# Tuning a Nanobody Against an Actinomycete Carrier Domain-Containing Protein

Target sequence: MTTIDTDEIQARVTSFIVDHLLGSESAGELDADSPLLEWGVLNSMNTARLLTFIREELHVSVPPTAITGRHFRSINTITSLVRSLLPTEVASA

Starting nanobody (VHH): EVQLVESGGGLVQPGRSLTLSCAASGSISDRIFMGWYRQAPGKQRELVAAIVRSTILRADSVKGRFTISRDNAKNSIYLQMNSLRPEDTALYYCARFDTSRPGSSYWGQGTQVTVSS

This is the structural model for those sequences.
């Protein structure tokens, strides 16, 4: 497994947020652009839990300079950050 | 392992509706992330709608028009597509991501949806 694609990153981040940060009984629609920080879903403790998940399950260490409100606002911005920190592979010919 | 088979695609005129079905060969549960993705020729694959537990993700471009649902007893998810537009033309894939097993992802072969006047 040399490269995880963006859709898998998004799915796994979403599932972690739903399973561990929102609880199993959360109802309603969550957009990939939903402002998780403004909603309080990503407080300091939950962000640390998310960072641990990203490191251990996605094999990405987020540098402290990238832990910003802009990068951690939503599922989409978190996904883009993780993707940007993965090595880019040239498609096989 | 788990196989996903999409069906329900076809050629339709703008403004019409289609329902896509995705049948899984193994049991599904509300904890498994399942969703619909689409890829038009020459474009990147994009999320259309996904469901995990009672939470739905949906692309802004399809809000109000597409609805995802899950029937665990039939091991299936569905995509109801209303008010179809030419830009919805794509190969639609069903996907499953098992978050309890890293790297466990499953994709169907896709079903073509073509919206043309």
């Amino acid at each position: 497994m040399t490269t995880i694609d963006t859709d898998e990153i998004q799915a796994r981040v979403t599932s972690f947020i739903v399973d561990h940060l929102l609880g199993s009984e959360s109802a309603g629609e969550l957009d990939a652009d939903s402002p998780l920080l403004e909603w309080g879903v990503l407080n300091s403790m939950n962000t640390a839990r998310l960072l641990t998940f990203i490191r251990e399950e996605l094999h990405v260490s987020v540098p402290p300079t990238a832990i910003t409100g802009r990068h951690f606002r939503s599922i989409n911005t978190i996904t883009s950050l993780v993707r940007s920190l993965l090595p880019t592979e040239v498609a096989s010919a | 392992e788990v196989q996903l088979v999409e069906s329900g695609g076809g050629l339709v005129q703008p403004g019409r509706s289609l329902t896509l079905s995705c049948a899984a060969s193994g049991s599904i549960s509300d904890r498994i992330f399942m969703g619909w993705y689409r890829q038009a020729p020459g474009k990147q694959r994009e999320l259309v709608a996904a469901i995990v537990r009672s939470t739905i993700l949906r692309a802004d471009s399809v809000k109000g028009r597409f609805t995802i649902s899950r029937d665990n007893a039939k091991n299936s998810i569905y995509l109801q597509m209303n008010s179809l537009r030419p830009e919805d033309t794509a190969l639609y894939y069903c996907a499953r991501f098992d978050t309890s097993r890293p790297g466990s992802s499953y994709w169907g072969q896709g079903t073509q949806v073509t919206v043309s006047s």

The target was a carrier domain-containing protein from Actinomycetes, possibly a single domain of it. The site comprised mainly a helical face, from target D7 to D19, and the following loop, from S24 to D33. The nanobody's three complementarity-determining regions (CDRs) met the helix, CDR2 also ran along the loop, and framework residues reached nearby aspartates.

All structures and effects on binding were computed rather than measured, and are best taken as plausible estimates. Numbering is sequential along each chain. Each mutant was made from, and compared with, the best design so far, called the parent.

## 1. P102S

P102, in the binder's CDR3, only grazed target R12 and E57. Its replacement with serine was predicted to be neutral, and the parent was retained. Serine still brushed target R12, and although binder W107 lost its packing against target D7, the difference apparently mattered little.

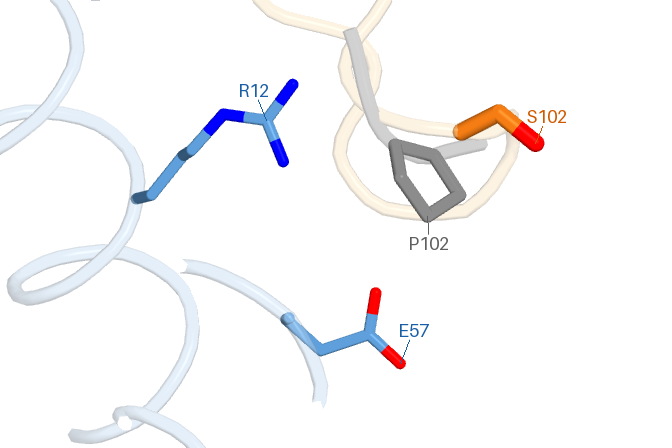
P102S near target R12 and E57, with the old side chain gray, the new one orange and target residues blue. The close-ups each come from a single predicted structure, whose polar contacts are dashed; only those that persist from model to model count as bonds in the text.

## 2. R53Y/R58F

In CDR2, R53 lay against target V18 and S24 and formed a salt bridge with D19, while R58 packed and paired with target E29. With both made aromatic, the mutant was predicted to bind more weakly. It could not be placed reliably on the target. Removing positive charges from beside acidic partners was a likely cause, but the replacements could not be judged separately.

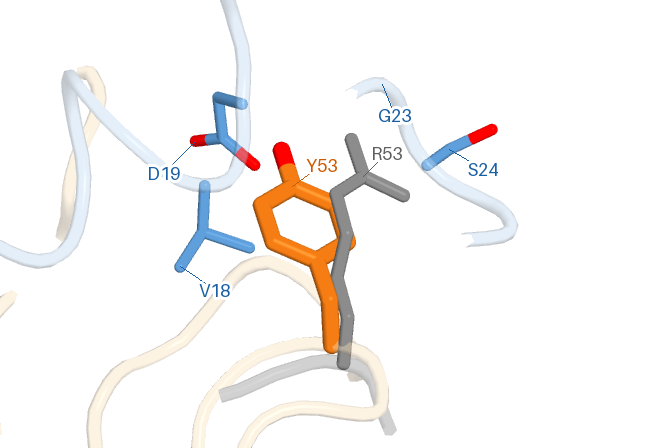
R53Y, laid onto the parent's pose, near target V18, D19 and S24.

## 3. L57W

L57 of CDR2 rested against target T14 and L30. Tryptophan here was predicted to be deleterious. No dependable binding arrangement emerged, perhaps because the indole was too bulky for the space between helix and loop.

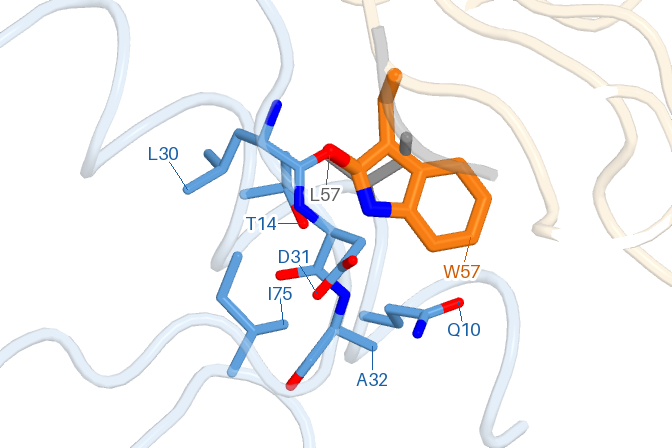
L57W among target Q10, T14, L30 and A32.

## 4. F33R

F33 of CDR1 covered A11 and T14 on the target helix. When it became arginine, predicted binding was reduced, and the nanobody's placement became uncertain. Although the target is acidic overall, this uncharged patch probably suited a flat ring better than a flexible, charged chain.

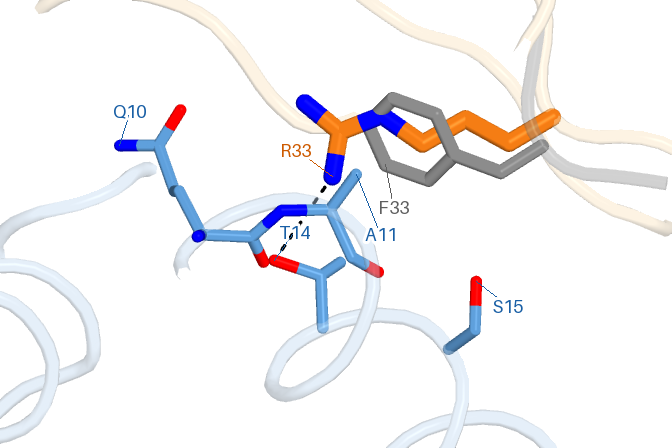
F33R beside target Q10, A11, T14 and S15.

## 5. V52S/R58N

Within CDR2, V52 touched target V18, and R58 paired with target E29. Substituting serine and asparagine gave a mutant predicted to bind worse, with no well-defined pose. The loss of nonpolar surface, of charge pairing, or of both could have been responsible.

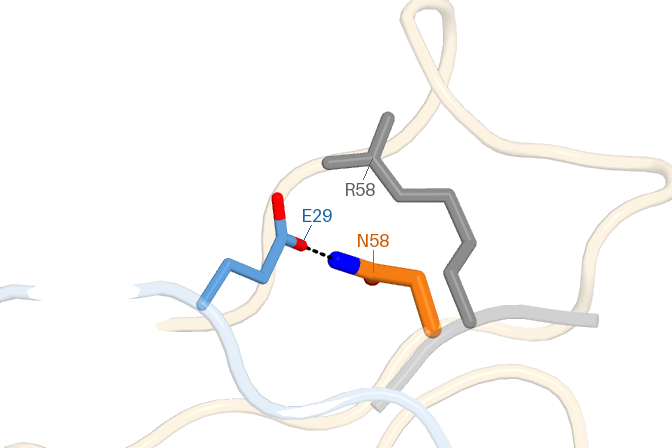
R58N opposite target E29.

## 6. F33Y/S54Y

Tyrosine replaced both F33, which lay over target A11 and T14, and CDR2's S54, which hydrogen-bonded to the backbone of target S26. Predicted binding was improved, and this mutant became the parent.

Y33 preserved the ring's contacts. Y54 packed against target A27 and made a main-chain hydrogen bond with target G28, although binder I56 lost its packing on target E29. A closer fit to the loop may explain the gain, but neither replacement was tested alone.

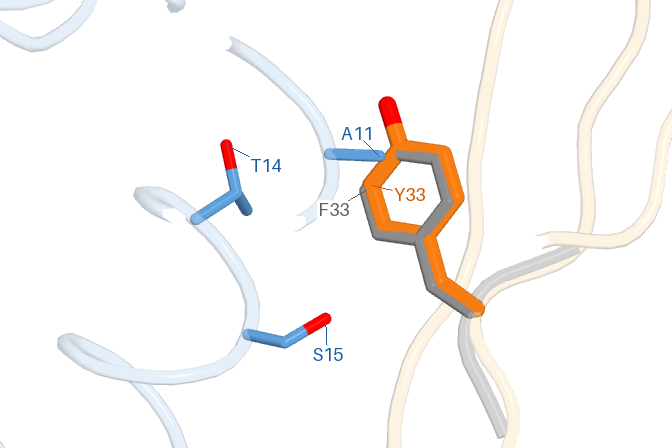
F33Y beside target A11, T14 and S15.

## 7. P102S

The serine replacement was repeated in the new parent, where P102 lightly touched target R12. It was predicted to be deleterious. S102 held no consistent contact, while binder T99 gained packing against target S15. These changes did not explain why the outcome differed between parents.

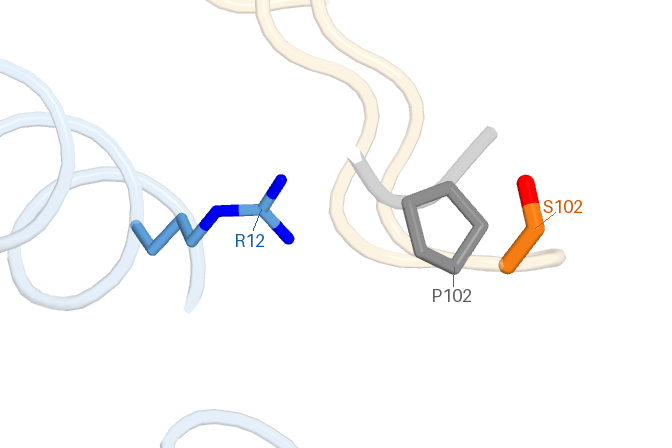
P102S near target R12.

## 8. Y33D/R58Y

Binder Y33 covered target A11 and T14, and binder R58 bridged to target E29. With aspartate and tyrosine in their places, predicted binding was greatly reduced, and no trustworthy complex was obtained. The mutant gave up both a packing ring and a positive charge while bringing a carboxylate toward an acidic protein; any of these could have contributed.

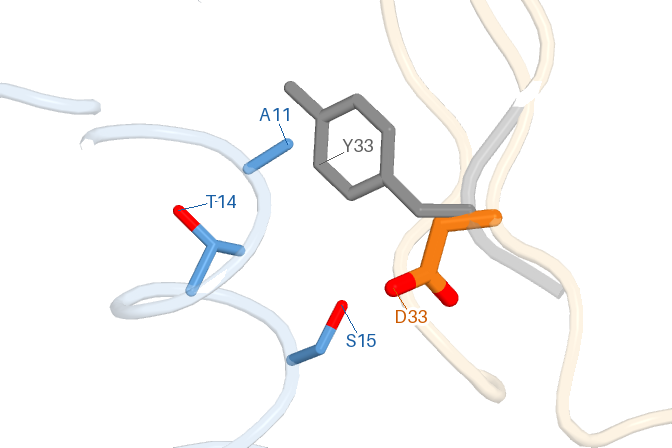
Y33D, laid onto the parent's pose, beside target A11, T14 and S15.

## 9. I56F

I56 of CDR2 held target G28 and L30 through hydrogen bonds between the backbones. The phenylalanine mutant was predicted to bind more tightly and was carried forward. Those bonds persisted, the ring packed against target G28 and E29, and binder T55 gained a hydrogen bond to target S26. Glycine leaves the backbone exposed, which probably offered the ring a flat resting place.

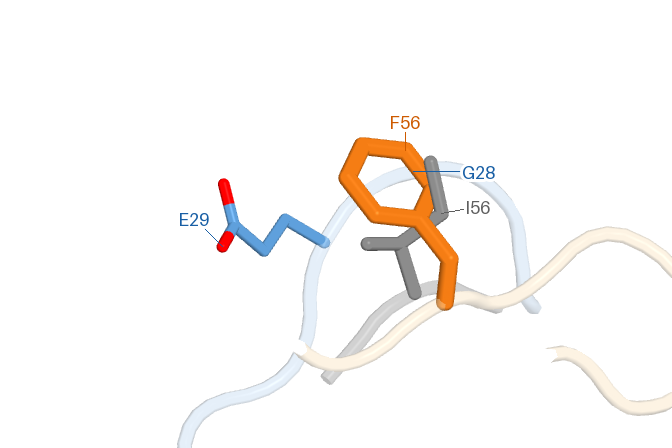
I56F alongside target G28 and E29.

## 10. S105R

S105 of CDR3 made only glancing contact with target E8. Arginine was predicted to be strongly deleterious, and the binding mode became uncertain. The acidic surroundings might have welcomed its charge, so crowding or an altered CDR3 shape seemed possible, though no contacts could confirm either.

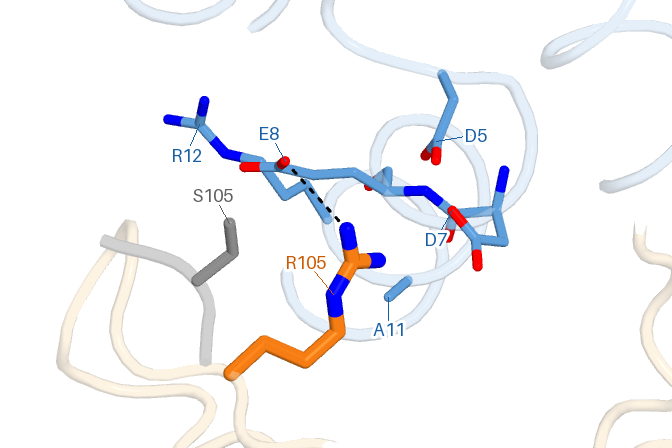
S105R near target D5, D7, E8 and R12.

## 11. Y33V/S104D

Y33 lay on target A11 and T14, whereas S104 of CDR3 scarcely reached target R12. The double mutant was predicted to bind far worse. V33 touched target A11 and S15 but not T14, D104 made a hydrogen bond involving backbone with target R12, and binder P102 met target H59. Losing the ring may have outweighed these additions, although the added negative charge could also have been costly.

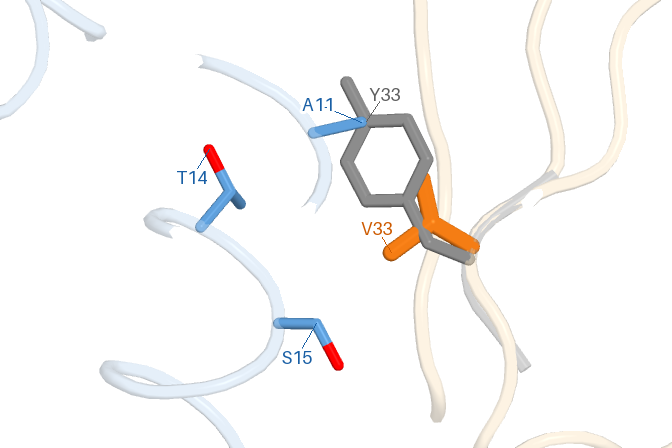
Y33V beside target A11, T14 and S15.

## 12. T55V

T55 of CDR2 packed against target V18 and L30 and hydrogen-bonded to S26. Valine, which has a methyl in place of threonine's hydroxyl, was predicted to be beneficial, and the mutant became the parent. V55 packed against target V18, S26 and L30. Among such nonpolar neighbors as valine and leucine, hydrophobic contact was apparently worth more than the hydrogen bond.

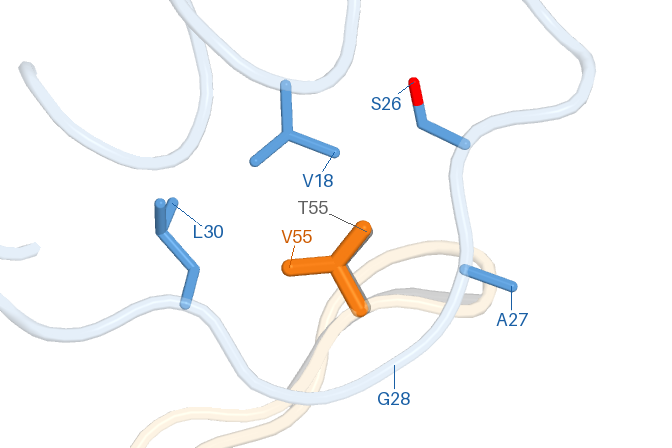
T55V among target V18, S26 and L30.

## 13. G103E

G103 of CDR3 sat just within reach of target R12. With glutamate there, the nanobody was predicted to bind more weakly. E103 merely skimmed target R12 and H59 without forming a salt bridge, so it may have sacrificed glycine's flexibility for little return.

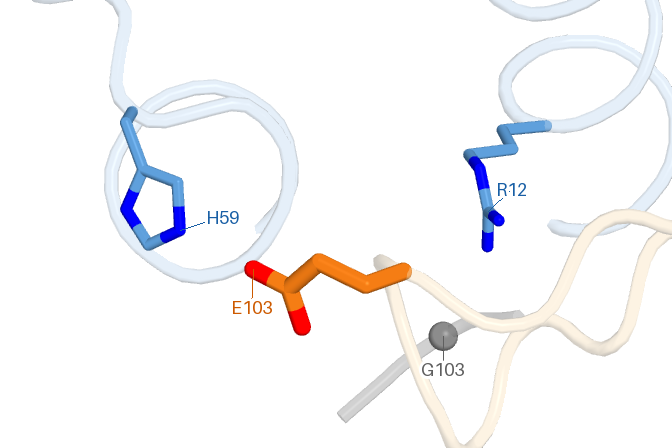
G103E near target R12 and H59, with the parent laid onto the mutant's pose.

## 14. T99I

T99 of CDR3 leaned on target S15. On replacement with isoleucine, predicted binding was sharply reduced.

I99 packed against target A11, R12 and S15, and backbone hydrogen bonding linked it to target R12 and binder G103 to target E8. In CDR2, however, V52, V55 and L57 lost their packing against target V18, S26 and L30, respectively. The larger side chain probably shifted the nanobody, improving the local fit at CDR2's expense.

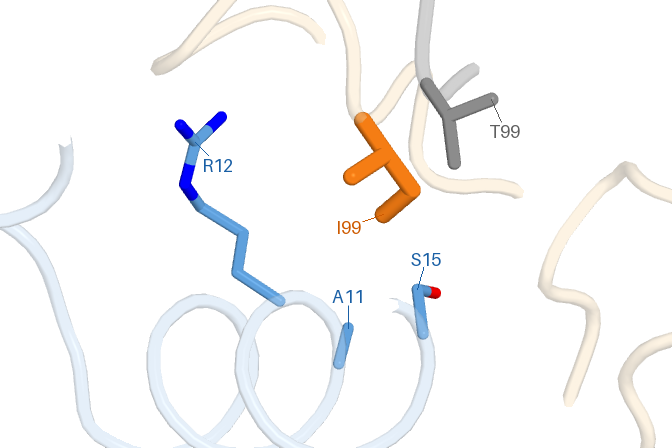
T99I beside target A11, R12 and S15, with the parent laid onto the mutant's pose.

## 15. L57N

Binder L57, still against target T14 and L30, was changed to the similarly sized but polar asparagine. The mutant was predicted to bind much more weakly.

N57 instead hydrogen-bonded to target Q10 and touched A32. Other CDR2 residues found new contacts, but R53 lost its salt bridge to target D19, and Y54 let go of target A27 and G28. Leucine therefore seemed to help seat the whole of CDR2.

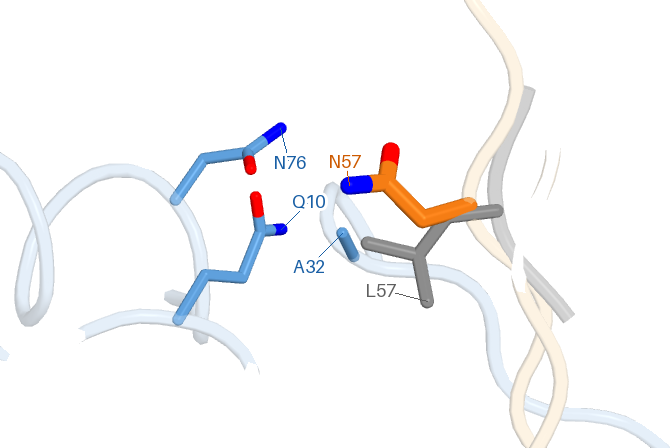
L57N near target Q10, A32 and N76, with the parent laid onto the mutant's pose.

## 16. R53H

Binder R53 packed against target V18 and D19, forming a salt bridge with the latter. Histidine was predicted to be highly deleterious, and no convincing pose was found. Being shorter and mostly uncharged at neutral pH, it probably could not sustain the ion pair.

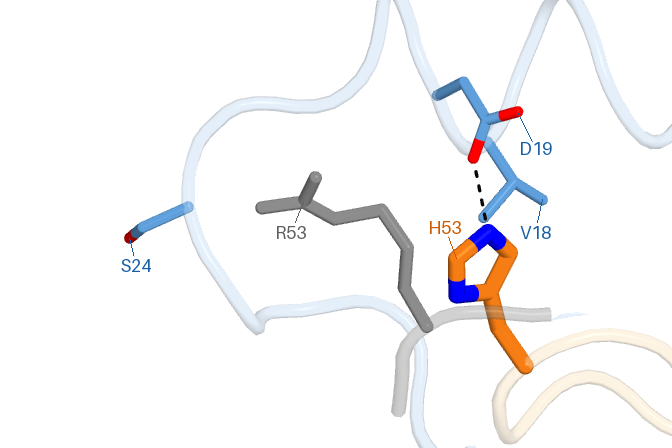
R53H near target V18, D19 and S24.

## The final design

The best design was mutant 12, carrying F33Y/S54Y/T55V/I56F. It was predicted to bind far better than the starting nanobody, with moderate confidence in the modelled interface.

Final sequence: EVQLVESGGGLVQPGRSLTLSCAASGSISDRIYMGWYRQAPGKQRELVAAIVRYVFLRADSVKGRFTISRDNAKNSIYLQMNSLRPEDTALYYCARFDTSRPGSSYWGQGTQVTVSS

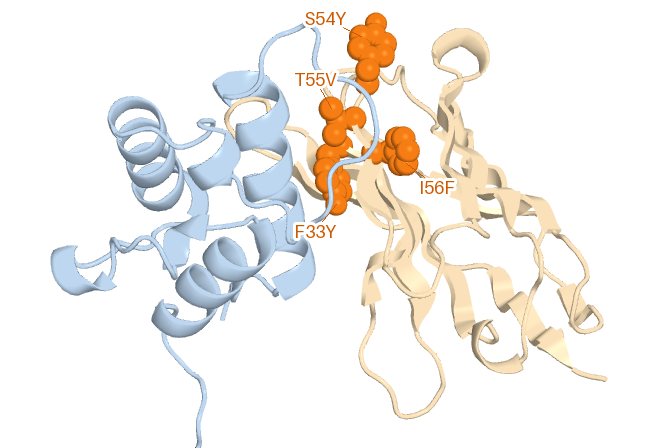
The final complex, with the target pale blue, the binder pale orange and side chains that differ from the start as orange spheres.

## What this target wants from a binder

The predictions favored a hydrophobic CDR2 fitted between the target's helix and loop, with main-chain hydrogen bonds to target G28 and L30. Valine suited binder position 55, and phenylalanine suited 56. At 57, leucine fared better than a bulkier or a polar residue. Tyrosines at 33 and 54 were favored as a pair, and every mutant lacking a ring at 33, over target A11 and T14, was predicted to bind worse.

Around this core, the model paired binder R31 and R53 with target D19, R45 with target D5 and D7, R58 with target E29, K63 with target D31, and R101 with target E57. The case for keeping arginine was clearest at 53, since R58 was only replaced in double mutants and the others went untested.

The predictions disfavored adding charge indiscriminately, whether arginine at binder positions 33 and 105 or glutamate at 103. They also favored leaving CDR3 alone, with small side chains at 99, 103 and 105, and avoiding new contacts that come at the cost of CDR2's fit.